How do you grip a patch of β-sheet where methionine, phenylalanine and isoleucine lie among charged and polar side chains? A binder has to cover the greasy groups while finding partners for the polar ones it shields from water. That is the problem an ACT domain-containing protein from Gudongella poses for a nanobody. Every structure and binding outcome here is a computer prediction, and none has been measured.

The target sequence: MTKTLHAMVKNGPESLMRITGLMKRRGCEVKSLRLELDEDSSMSTLVITLGANDDEMDNIIMQMRRFQDVFQLIEKYN

The starting nanobody: EVQLVESGGGLVQPGGSLRLSCAASGRTFSILGMGWFRQAPGKGRELVASIYSENGRTYYPDSVEGRFTISRDNAKRMVYLQMNSLRAEDTAVYYCAAAVLLEGGPYWNYWGQGTQVTVSS

Folding the sequences together gives this model.
């Protein structure tokens, strides 16, 4: 399945490293990724579109919600 | 459309305390997070506290951590900023802001008009 995730993550490379590391470990397809930093808010907007089977998608989303530097995660379909 | 109205600003002595309030109305079910930003004259705007609806997590920059506390009352659609141990450098206009999901992602799209906080002896 394909799903677009929208997130608010803490500024800095650590959040991106954790998220992309998860993608690598699960072997999921990253179809697109956009990270837009906002210095005023200390937060970044992350939009990522993933391809994975249904069970793997649920697991990926659940693990992303547990990251300390992910403050909000919203699921959308394309 | 979300409307935000701040209150509680004023003049306070260094070391004092002040509590700001933010009333939210309109499509408040779409709010992903609430935040307090401040802007001193001639300076950029900066986030000083935020709270997120999904997990209730909070964020504070180092400059205010331990002194400022954000809290919310969802039933009353209120967000508060408790400011303790105030310093002259905390003098600024404080803005309440709401993050919502729009086409390009979650952004701080709604802002109040601001409330002045002045810390002076």
């Amino acid at each position: 399945m394909t799903k677009t995730l929208h997130a608010m993550v803490k500024n800095g490379p650590e959040s991106l490293m954790r998220i992309t590391g998860l993608m690598k470990r699960r072997g999921c397809e990253v179809k697109s990724l956009r990270l837009e930093l906002d210095e005023d808010s200390s937060m970044s907007t992350l939009v990522i579109t993933l391809g994975a089977n249904d069970d793997e998608m649920d697991n990926i989303i659940m693990q992303m919600r547990r990251f300390q530097d992910v403050f909000q995660l919203i699921e959308k379909y394309n | 459309e979300v409307q935000l109205v701040e209150s509680g600003g004023g003049l306070v002595q260094p070391g004092g305390s002040l509590r700001l309030s933010c009333a939210a109305s309109g499509r408040t079910f779409s709010i992903l997070g609430m935040g307090w930003f401040r802007q001193a004259p001639g300076k950029g705007r900066e986030l000083v506290a935020s709270i997120y609806s999904e997990n209730g997590r909070t964020y504070y920059p180092d400059s205010v951590e331990g002194r400022f506390t954000i809290s919310r009352d969802n039933a009353k659609r209120m967000v508060y900023l408790q400011m303790n141990s105030l310093r002259a450098e905390d003098t600024a206009v404080y803005y309440c802001a709401a993050a919502v999901l729009l086409e390009g992602g979650p952004y701080w799209n709604y802002w109040g008009q601001g409330t002045q906080v002045t810390v002076s002896s």

Residues are numbered sequentially along each chain, not by an antibody scheme. In the starting model, the binder's CDR2 loop meets the target around R65, F71 and Q72, while CDR3 lies across the strands carrying H6, M8, R34 and T45. CDR1 reaches target Q72 and I74, and the framework meets target D40 and S41. Each trial applies one or more script-chosen swaps to the baseline, the best design so far.

## Trial 1: Y52L

Y52L, in CDR2, makes a far poorer predicted binder. The tyrosine rests against target M8 and F71, and with leucine there is no reliable model of the complex. A flat aromatic ring probably suits these methionine and phenylalanine neighbours better than a branched chain does.

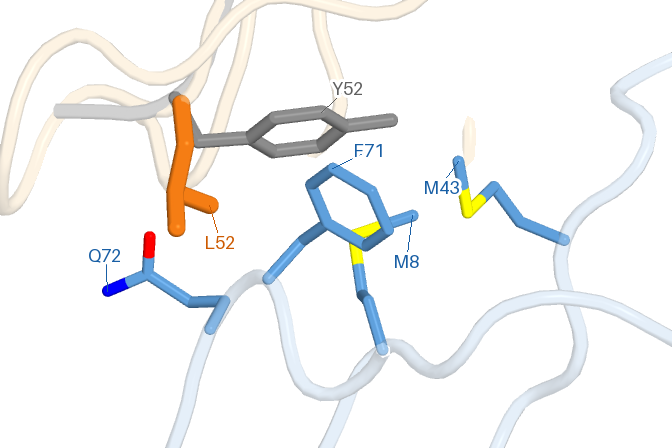
Y52L laid onto the earlier design's pose, with the old side chain in gray, the new one in orange and target M8, M43, F71 and Q72 in blue. Dashes in these pictures mark polar contacts in a single prediction; the text goes by what most predictions agree on, which may be fewer bonds.

## Trial 2: G105P

The CDR3 swap G105P underperforms badly in silico. The glycine only grazes target H6, R34, T45 and V47, yet the proline variant cannot be placed with confidence. This spot may need glycine's small size or its unusual backbone freedom, and proline offers neither.

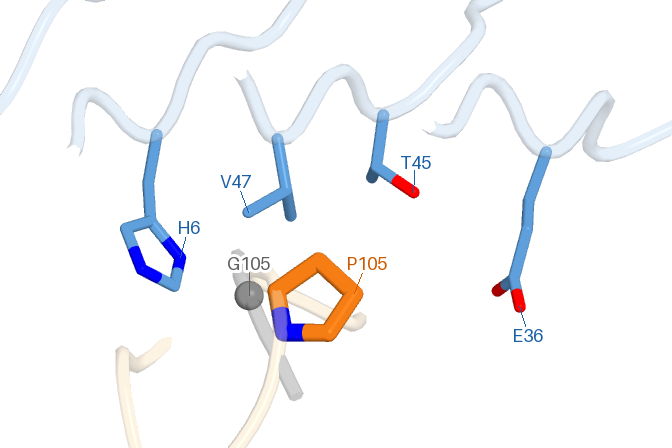
G105P beside target H6, E36, T45 and V47.

## Trial 3: G104S

One residue earlier in CDR3, G104S is predicted to bind better and becomes the baseline. Serine keeps glycine's backbone hydrogen bond to target R34, and binder Y107 gains packing against target E36. The new side chain adds no clear contact itself, so it may help by steadying the loop.

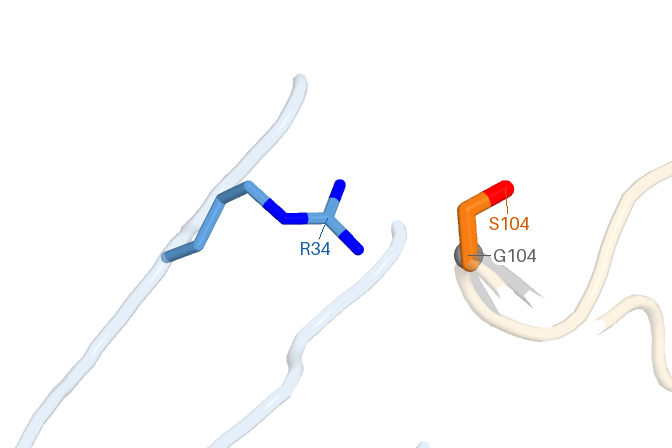
G104S next to target R34.

## Trial 4: L32Y, S53L, R57M

Combining L32Y in CDR1 with S53L and R57M in CDR2 gives a much poorer predicted binder, with no dependable pose. In the baseline, L32 leans on target Q72 and I74, and S53 brushes that same Q72. Binder R57 lies against target F71 and hydrogen-bonds to the backbone of F67, Q68 and V70. Methionine cannot donate those bonds, a plausible cost, though the added bulk at 32 and 53 could also matter.

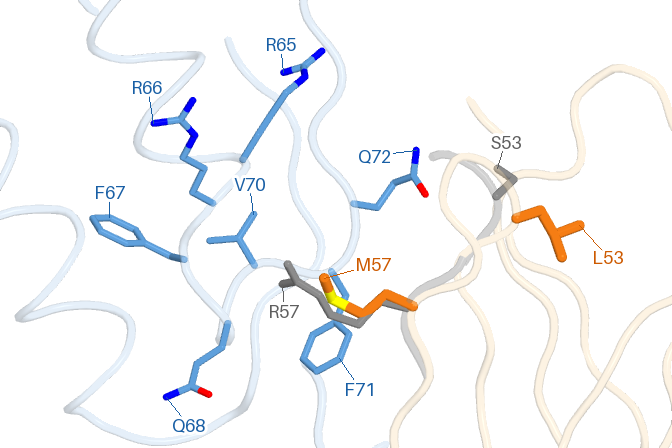
R57M and S53L laid onto the earlier pose, near target R65, F67, Q68, V70, F71 and Q72.

## Trial 5: L32V, R57K, W108Y

With L32V, R57K and W108Y, one in each CDR, the design is predicted to bind far worse. The original residues touch target Q72 and I74, the F67 to F71 stretch, and M8, respectively, while the variant's placement is uncertain. Each swap stays within its chemical family, which suggests that shape matters in at least one spot. Lysine, for example, keeps arginine's charge but lacks its flat array of hydrogen-bond donors.

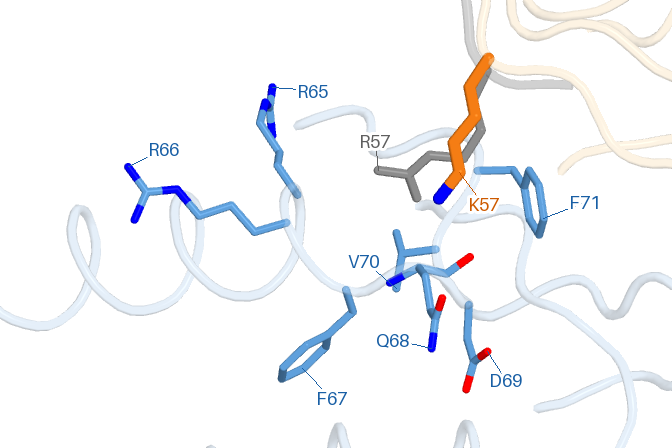
R57K laid onto the earlier pose, alongside target R65 through F71.

## Trial 6: Y52F, G56N, T58I

The CDR2 swaps Y52F, G56N and T58I outperform the baseline in silico, and all are carried forward. Where the baseline's Y52 packs against target F71, F52 nestles among M8, M43, F71 and Q72. Neither N56 nor I58 holds a steady target contact. Elsewhere, binder F37 gains contact with target D40 and binder R57 bonds to the backbone of target R65, while binder Y59, A99 and W108 lose some packing.

Dropping the hydroxyl plausibly lets the ring settle into a mostly nonpolar patch, but this trial does not isolate that effect.

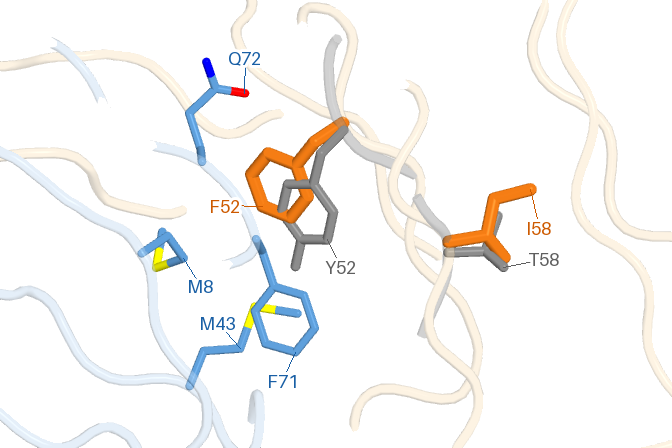
Y52F and T58I with target M8, M43, F71 and Q72.

## Trial 7: E54S, L101A, G105V

E54S in CDR2, with L101A and G105V in CDR3, yields a far poorer predicted binder that finds no convincing fit. Serine cannot reproduce E54's salt bridge to target R65, and alanine has less surface than L101 to offer target H6 and I74. Valine also adds bulk where glycine lay close to the sheet. Any of these could account for the drop.

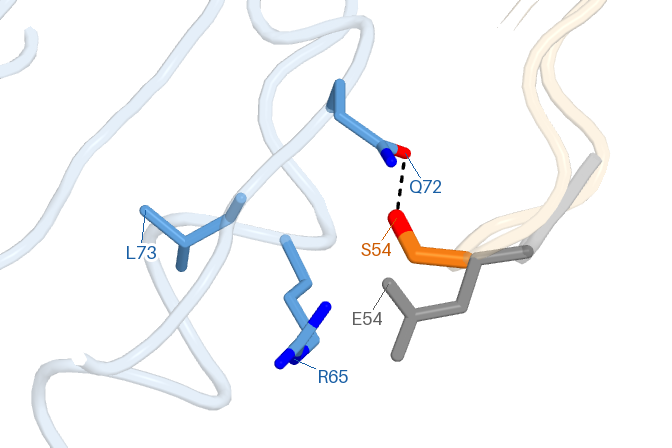
E54S near target R65, Q72 and L73.

## Trial 8: R57N, A99N, G105A

R57N in CDR2, together with A99N and G105A in CDR3, underperforms heavily in silico, leaving the pose in doubt. Asparagine is probably too short to match R57's bonds to the backbone of target R65, F67, Q68 and V70. However, A99N also puts a polar group near target M8, and G105A replaces the flexible glycine, so the blame cannot be assigned.

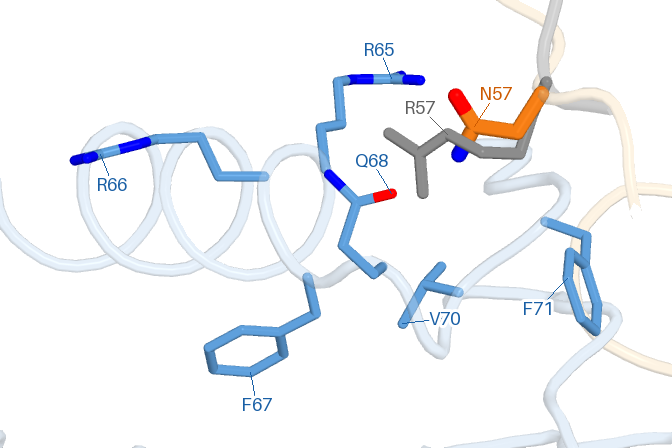
R57N laid onto the earlier pose, with target R65, F67, Q68, V70 and F71.

## Trial 9: Y107N

On its own, Y107N in CDR3 is predicted to bind much worse. Tyrosine hydrogen-bonds to target R34 and E36 and presses against E36 and T45. Asparagine keeps none of this and merely skims target M8. Polarity alone seems insufficient here without the ring's reach and packing surface.

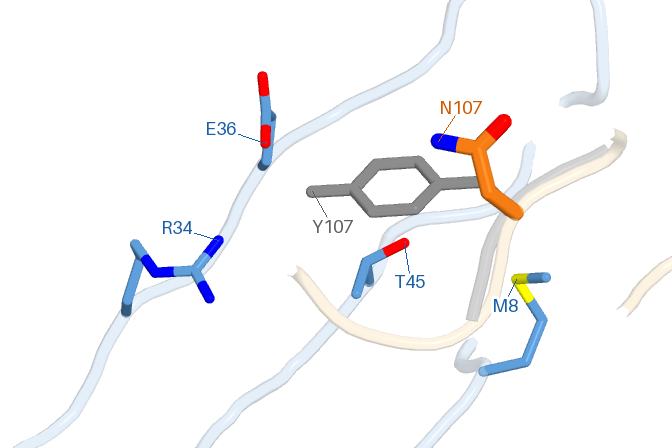
Y107N among target M8, R34, E36 and T45.

## Trial 10: N56D, I58T, Y107R

N56D and I58T in CDR2, plus Y107R in CDR3, make a poorer predicted binder. Positions 56 and 58 have no lasting target contact before or after. The new arginine forms a salt bridge with target E36 but sits near the positive charge of target R34, so repulsion may offset the gain. Neutral tyrosine can bond to both. Binder R57 also loses its bond to the backbone of target Q68.

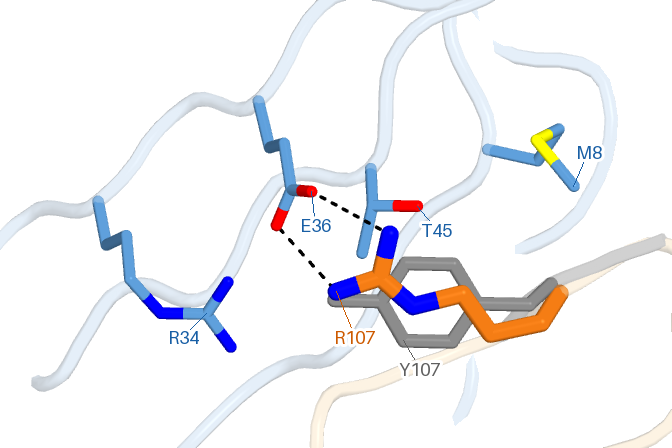
Y107R among target M8, R34, E36 and T45.

## Trial 11: S53G, E54N, S104G

The set S53G, E54N and S104G, spanning CDR2 and CDR3, is predicted to bind far worse, and no trustworthy complex emerges. E54 pairs with target R65 and hydrogen-bonds to Q72, and neutral asparagine cannot keep the charge pairing. That may be only part of the cost, since glycine could loosen CDR2 and S104G undoes an earlier gain.

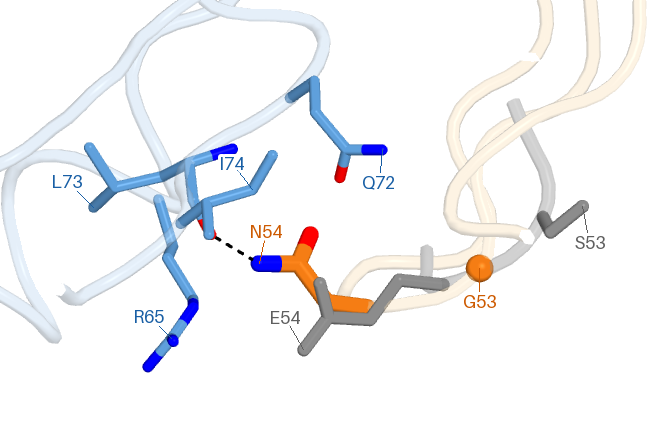
E54N and S53G beside target R65, Q72, L73 and I74.

## Trial 12: L32M

In CDR1, L32M underperforms by a wide margin in silico. Leucine sits against target I74, whereas the methionine variant has no well-defined placement. Both side chains are hydrophobic, so leucine's compact, branched shape may be what counts, although this modest contact does not explain so large a drop.

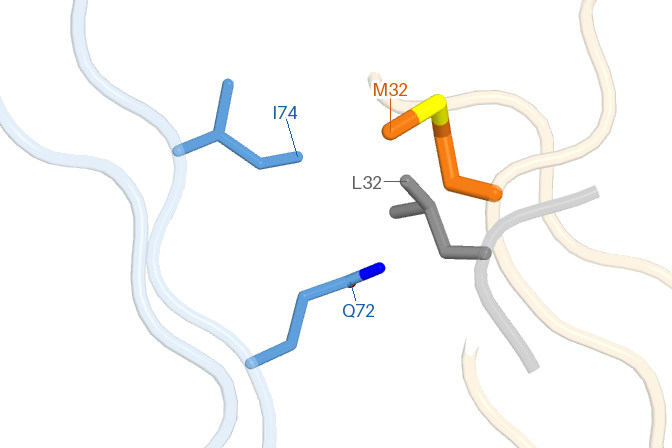
L32M with target Q72 and I74.

## Trial 13: E54D

Shortening the CDR2 acid with E54D gives a much poorer predicted binder. Glutamate forms a salt bridge with target R65 and a hydrogen bond with Q72, and the aspartate variant cannot be positioned reliably. The charge is unchanged, so the shorter side chain may struggle to reach those partners from the loop as it stands.

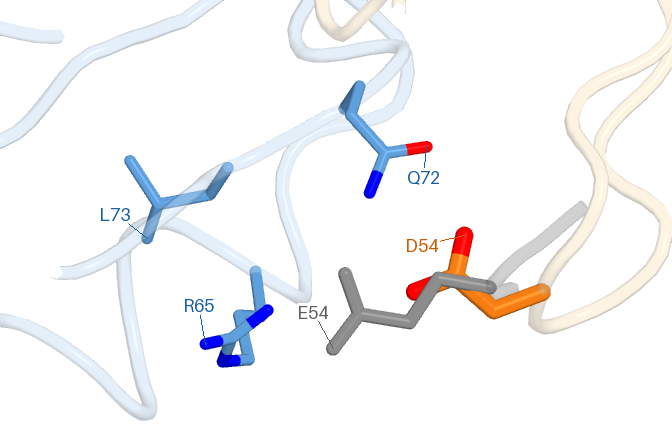
E54D laid onto the earlier pose, near target R65, Q72 and L73.

## Trial 14: L32A

Back in CDR1, L32A is predicted to bind far worse, with an unresolved binding pose. Alanine is probably too small to replace leucine against target I74. Taken with L32M, this points to a position sensitive to both size and shape.

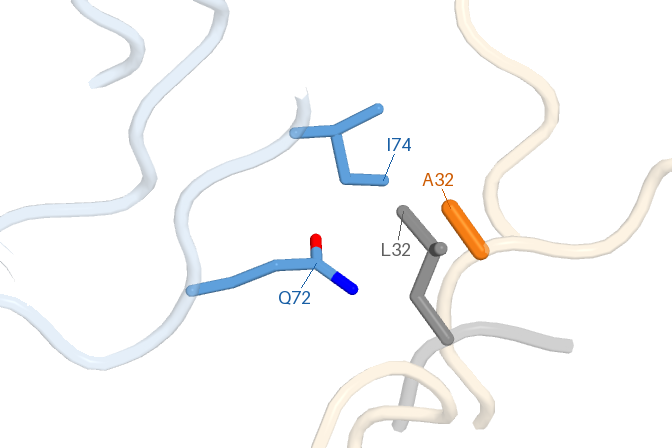
L32A with target Q72 and I74.

## Trial 15: S53T, E54D, P106I

S53T and E54D in CDR2, with P106I in CDR3, strongly outperform the baseline in silico and are all kept. Where S53 hardly met target Q72, T53 hydrogen-bonds to it. D54 retains the salt bridge to target R65, engages Q72 more extensively and bonds to the backbone of L73. Like proline, I106 contacts target A7 and M8 and makes a backbone hydrogen bond to T45, but it trades packing against T45 for H6 and Q72. Binder R57 gives up its bond to target V70.

E54D alone was strongly disfavored, so its value depends on one or both companions. All three new residues meet target Q72, and they may fit around it cooperatively.

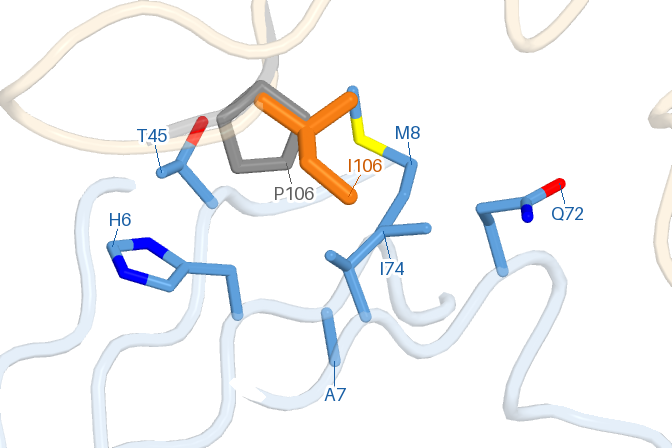
P106I with target H6, A7, M8, T45, Q72 and I74.

## Trial 16: Y59L, I106N, Y107L

Y59L in CDR2, alongside I106N and Y107L in CDR3, produces a far poorer predicted binder. L59 still covers target M43 and F71, but N106 loses isoleucine's hold on the sheet. L107 shifts to target M8, D38 and M43, without tyrosine's hydrogen bonds to R34 and E36. Binder S104 also lets go of target R34, so the contacts point mainly to a disturbed CDR3.

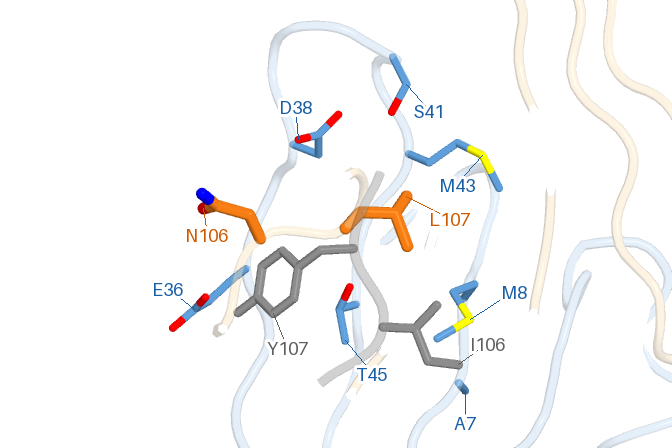
Y107L and I106N near target A7, M8, E36, D38, M43 and T45.

## Trial 17: S104D, G105D, W108Y

The CDR3 trio S104D, G105D and W108Y underperforms severely in silico and has no credible bound arrangement. In the baseline, S104 bonds through its backbone to target R34, while G105 and W108 touch the target only lightly. Adjacent aspartates might distort the loop or be costly to bury, but their effect cannot be separated from the loss of tryptophan.

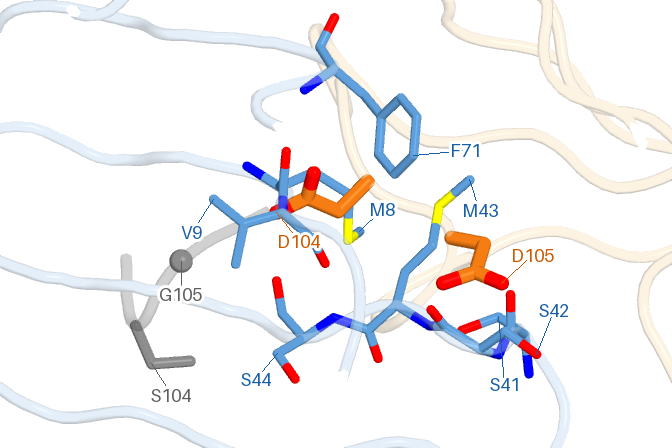
S104D and G105D laid onto the earlier pose, with target M8, S41, S42, M43 and F71.

## Trial 18: I106S

The single CDR3 swap I106S is predicted to bind much worse. Isoleucine fits against target H6, A7, M8 and Q72, and with serine the model no longer settles on a pose. Serine could in principle make the same backbone bond to target T45, so lost nonpolar packing is the likely cause.

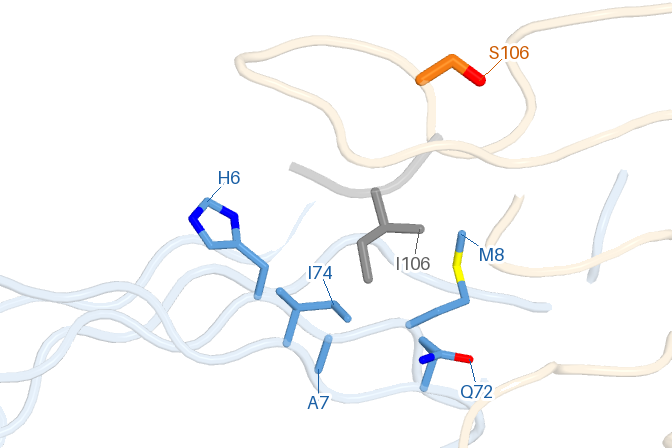
I106S laid onto the earlier pose, beside target H6, A7, M8, Q72 and I74.

## Trial 19: R57Q, I106W, Y107N

With R57Q in CDR2 and I106W and Y107N in CDR3, the design is a far poorer predicted binder. Q57 bonds to the target backbone at V70 and Q72 instead of R65, F67 and Q68. W106 keeps the bond to target T45 but, despite its size, packs only against M8. N107 loses target R34 and E36, and binder F52 and D54 shed contacts too. Y107N was very costly alone, so the other swaps' share is unclear.

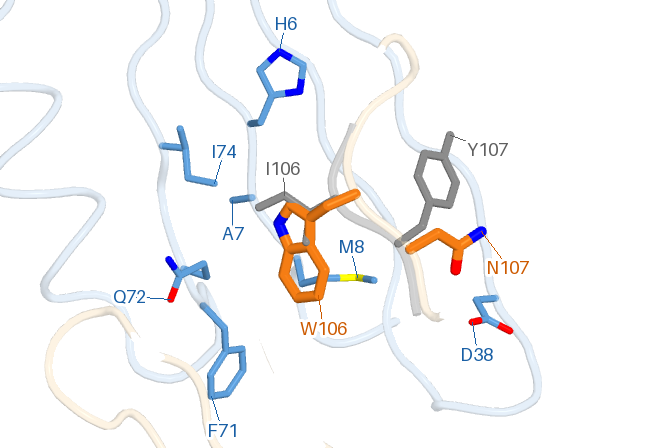
I106W and Y107N with target H6, A7, M8, D38, F71, Q72 and I74.

## What this target wants

The best design comes from trial 15 and is predicted to bind far better than the start. It carries Y52F, S53T, E54D, G56N, T58I, G104S and P106I.

Its sequence: EVQLVESGGGLVQPGGSLRLSCAASGRTFSILGMGWFRQAPGKGRELVASIFTDNNRIYYPDSVEGRFTISRDNAKRMVYLQMNSLRAEDTAVYYCAAAVLLESGIYWNYWGQGTQVTVSS

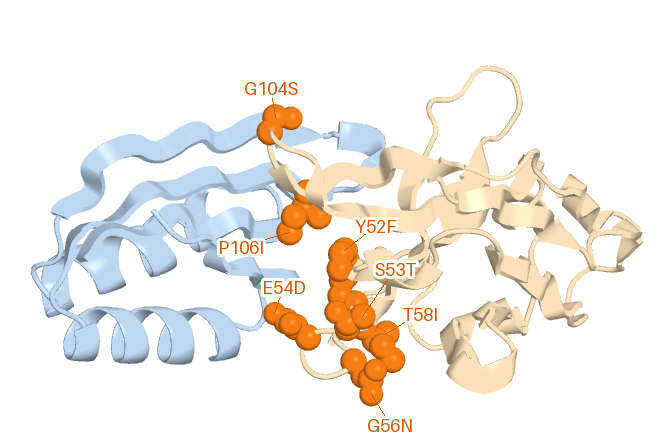
The whole final complex, with the target in pale blue, the binder in pale orange and side chains that differ from the start as orange spheres.

The predictions favor closely fitted hydrophobic side chains over the middle of the sheet. That means an aromatic ring at binder position 52 against target M8, M43 and F71, and isoleucine at 106 against target H6, A7 and M8. Leucine at 32 covers target I74, and binder Y59 and L101 extend the packing.

Around this core, they favor specific polar partners. Arginine at 57 bonds to the target backbone, though it was never swapped alone. An acid at 54 pairs with target R65, with aspartate favored only in the company of binder T53 and I106. Tyrosine at 107 serves the oppositely charged target R34 and E36, and serine is preferred to glycine at 104. The framework's F37, R45 and L47 also contact the target around D40, but were not varied.

The changes to avoid, on these predictions, are replacing binder G105, L32, R57 or Y107, removing the ring at 52 or the charge at 54, and putting a small polar residue at 106. Even conservative swaps can be costly, and one that is disfavored alone can still belong to a favored combination.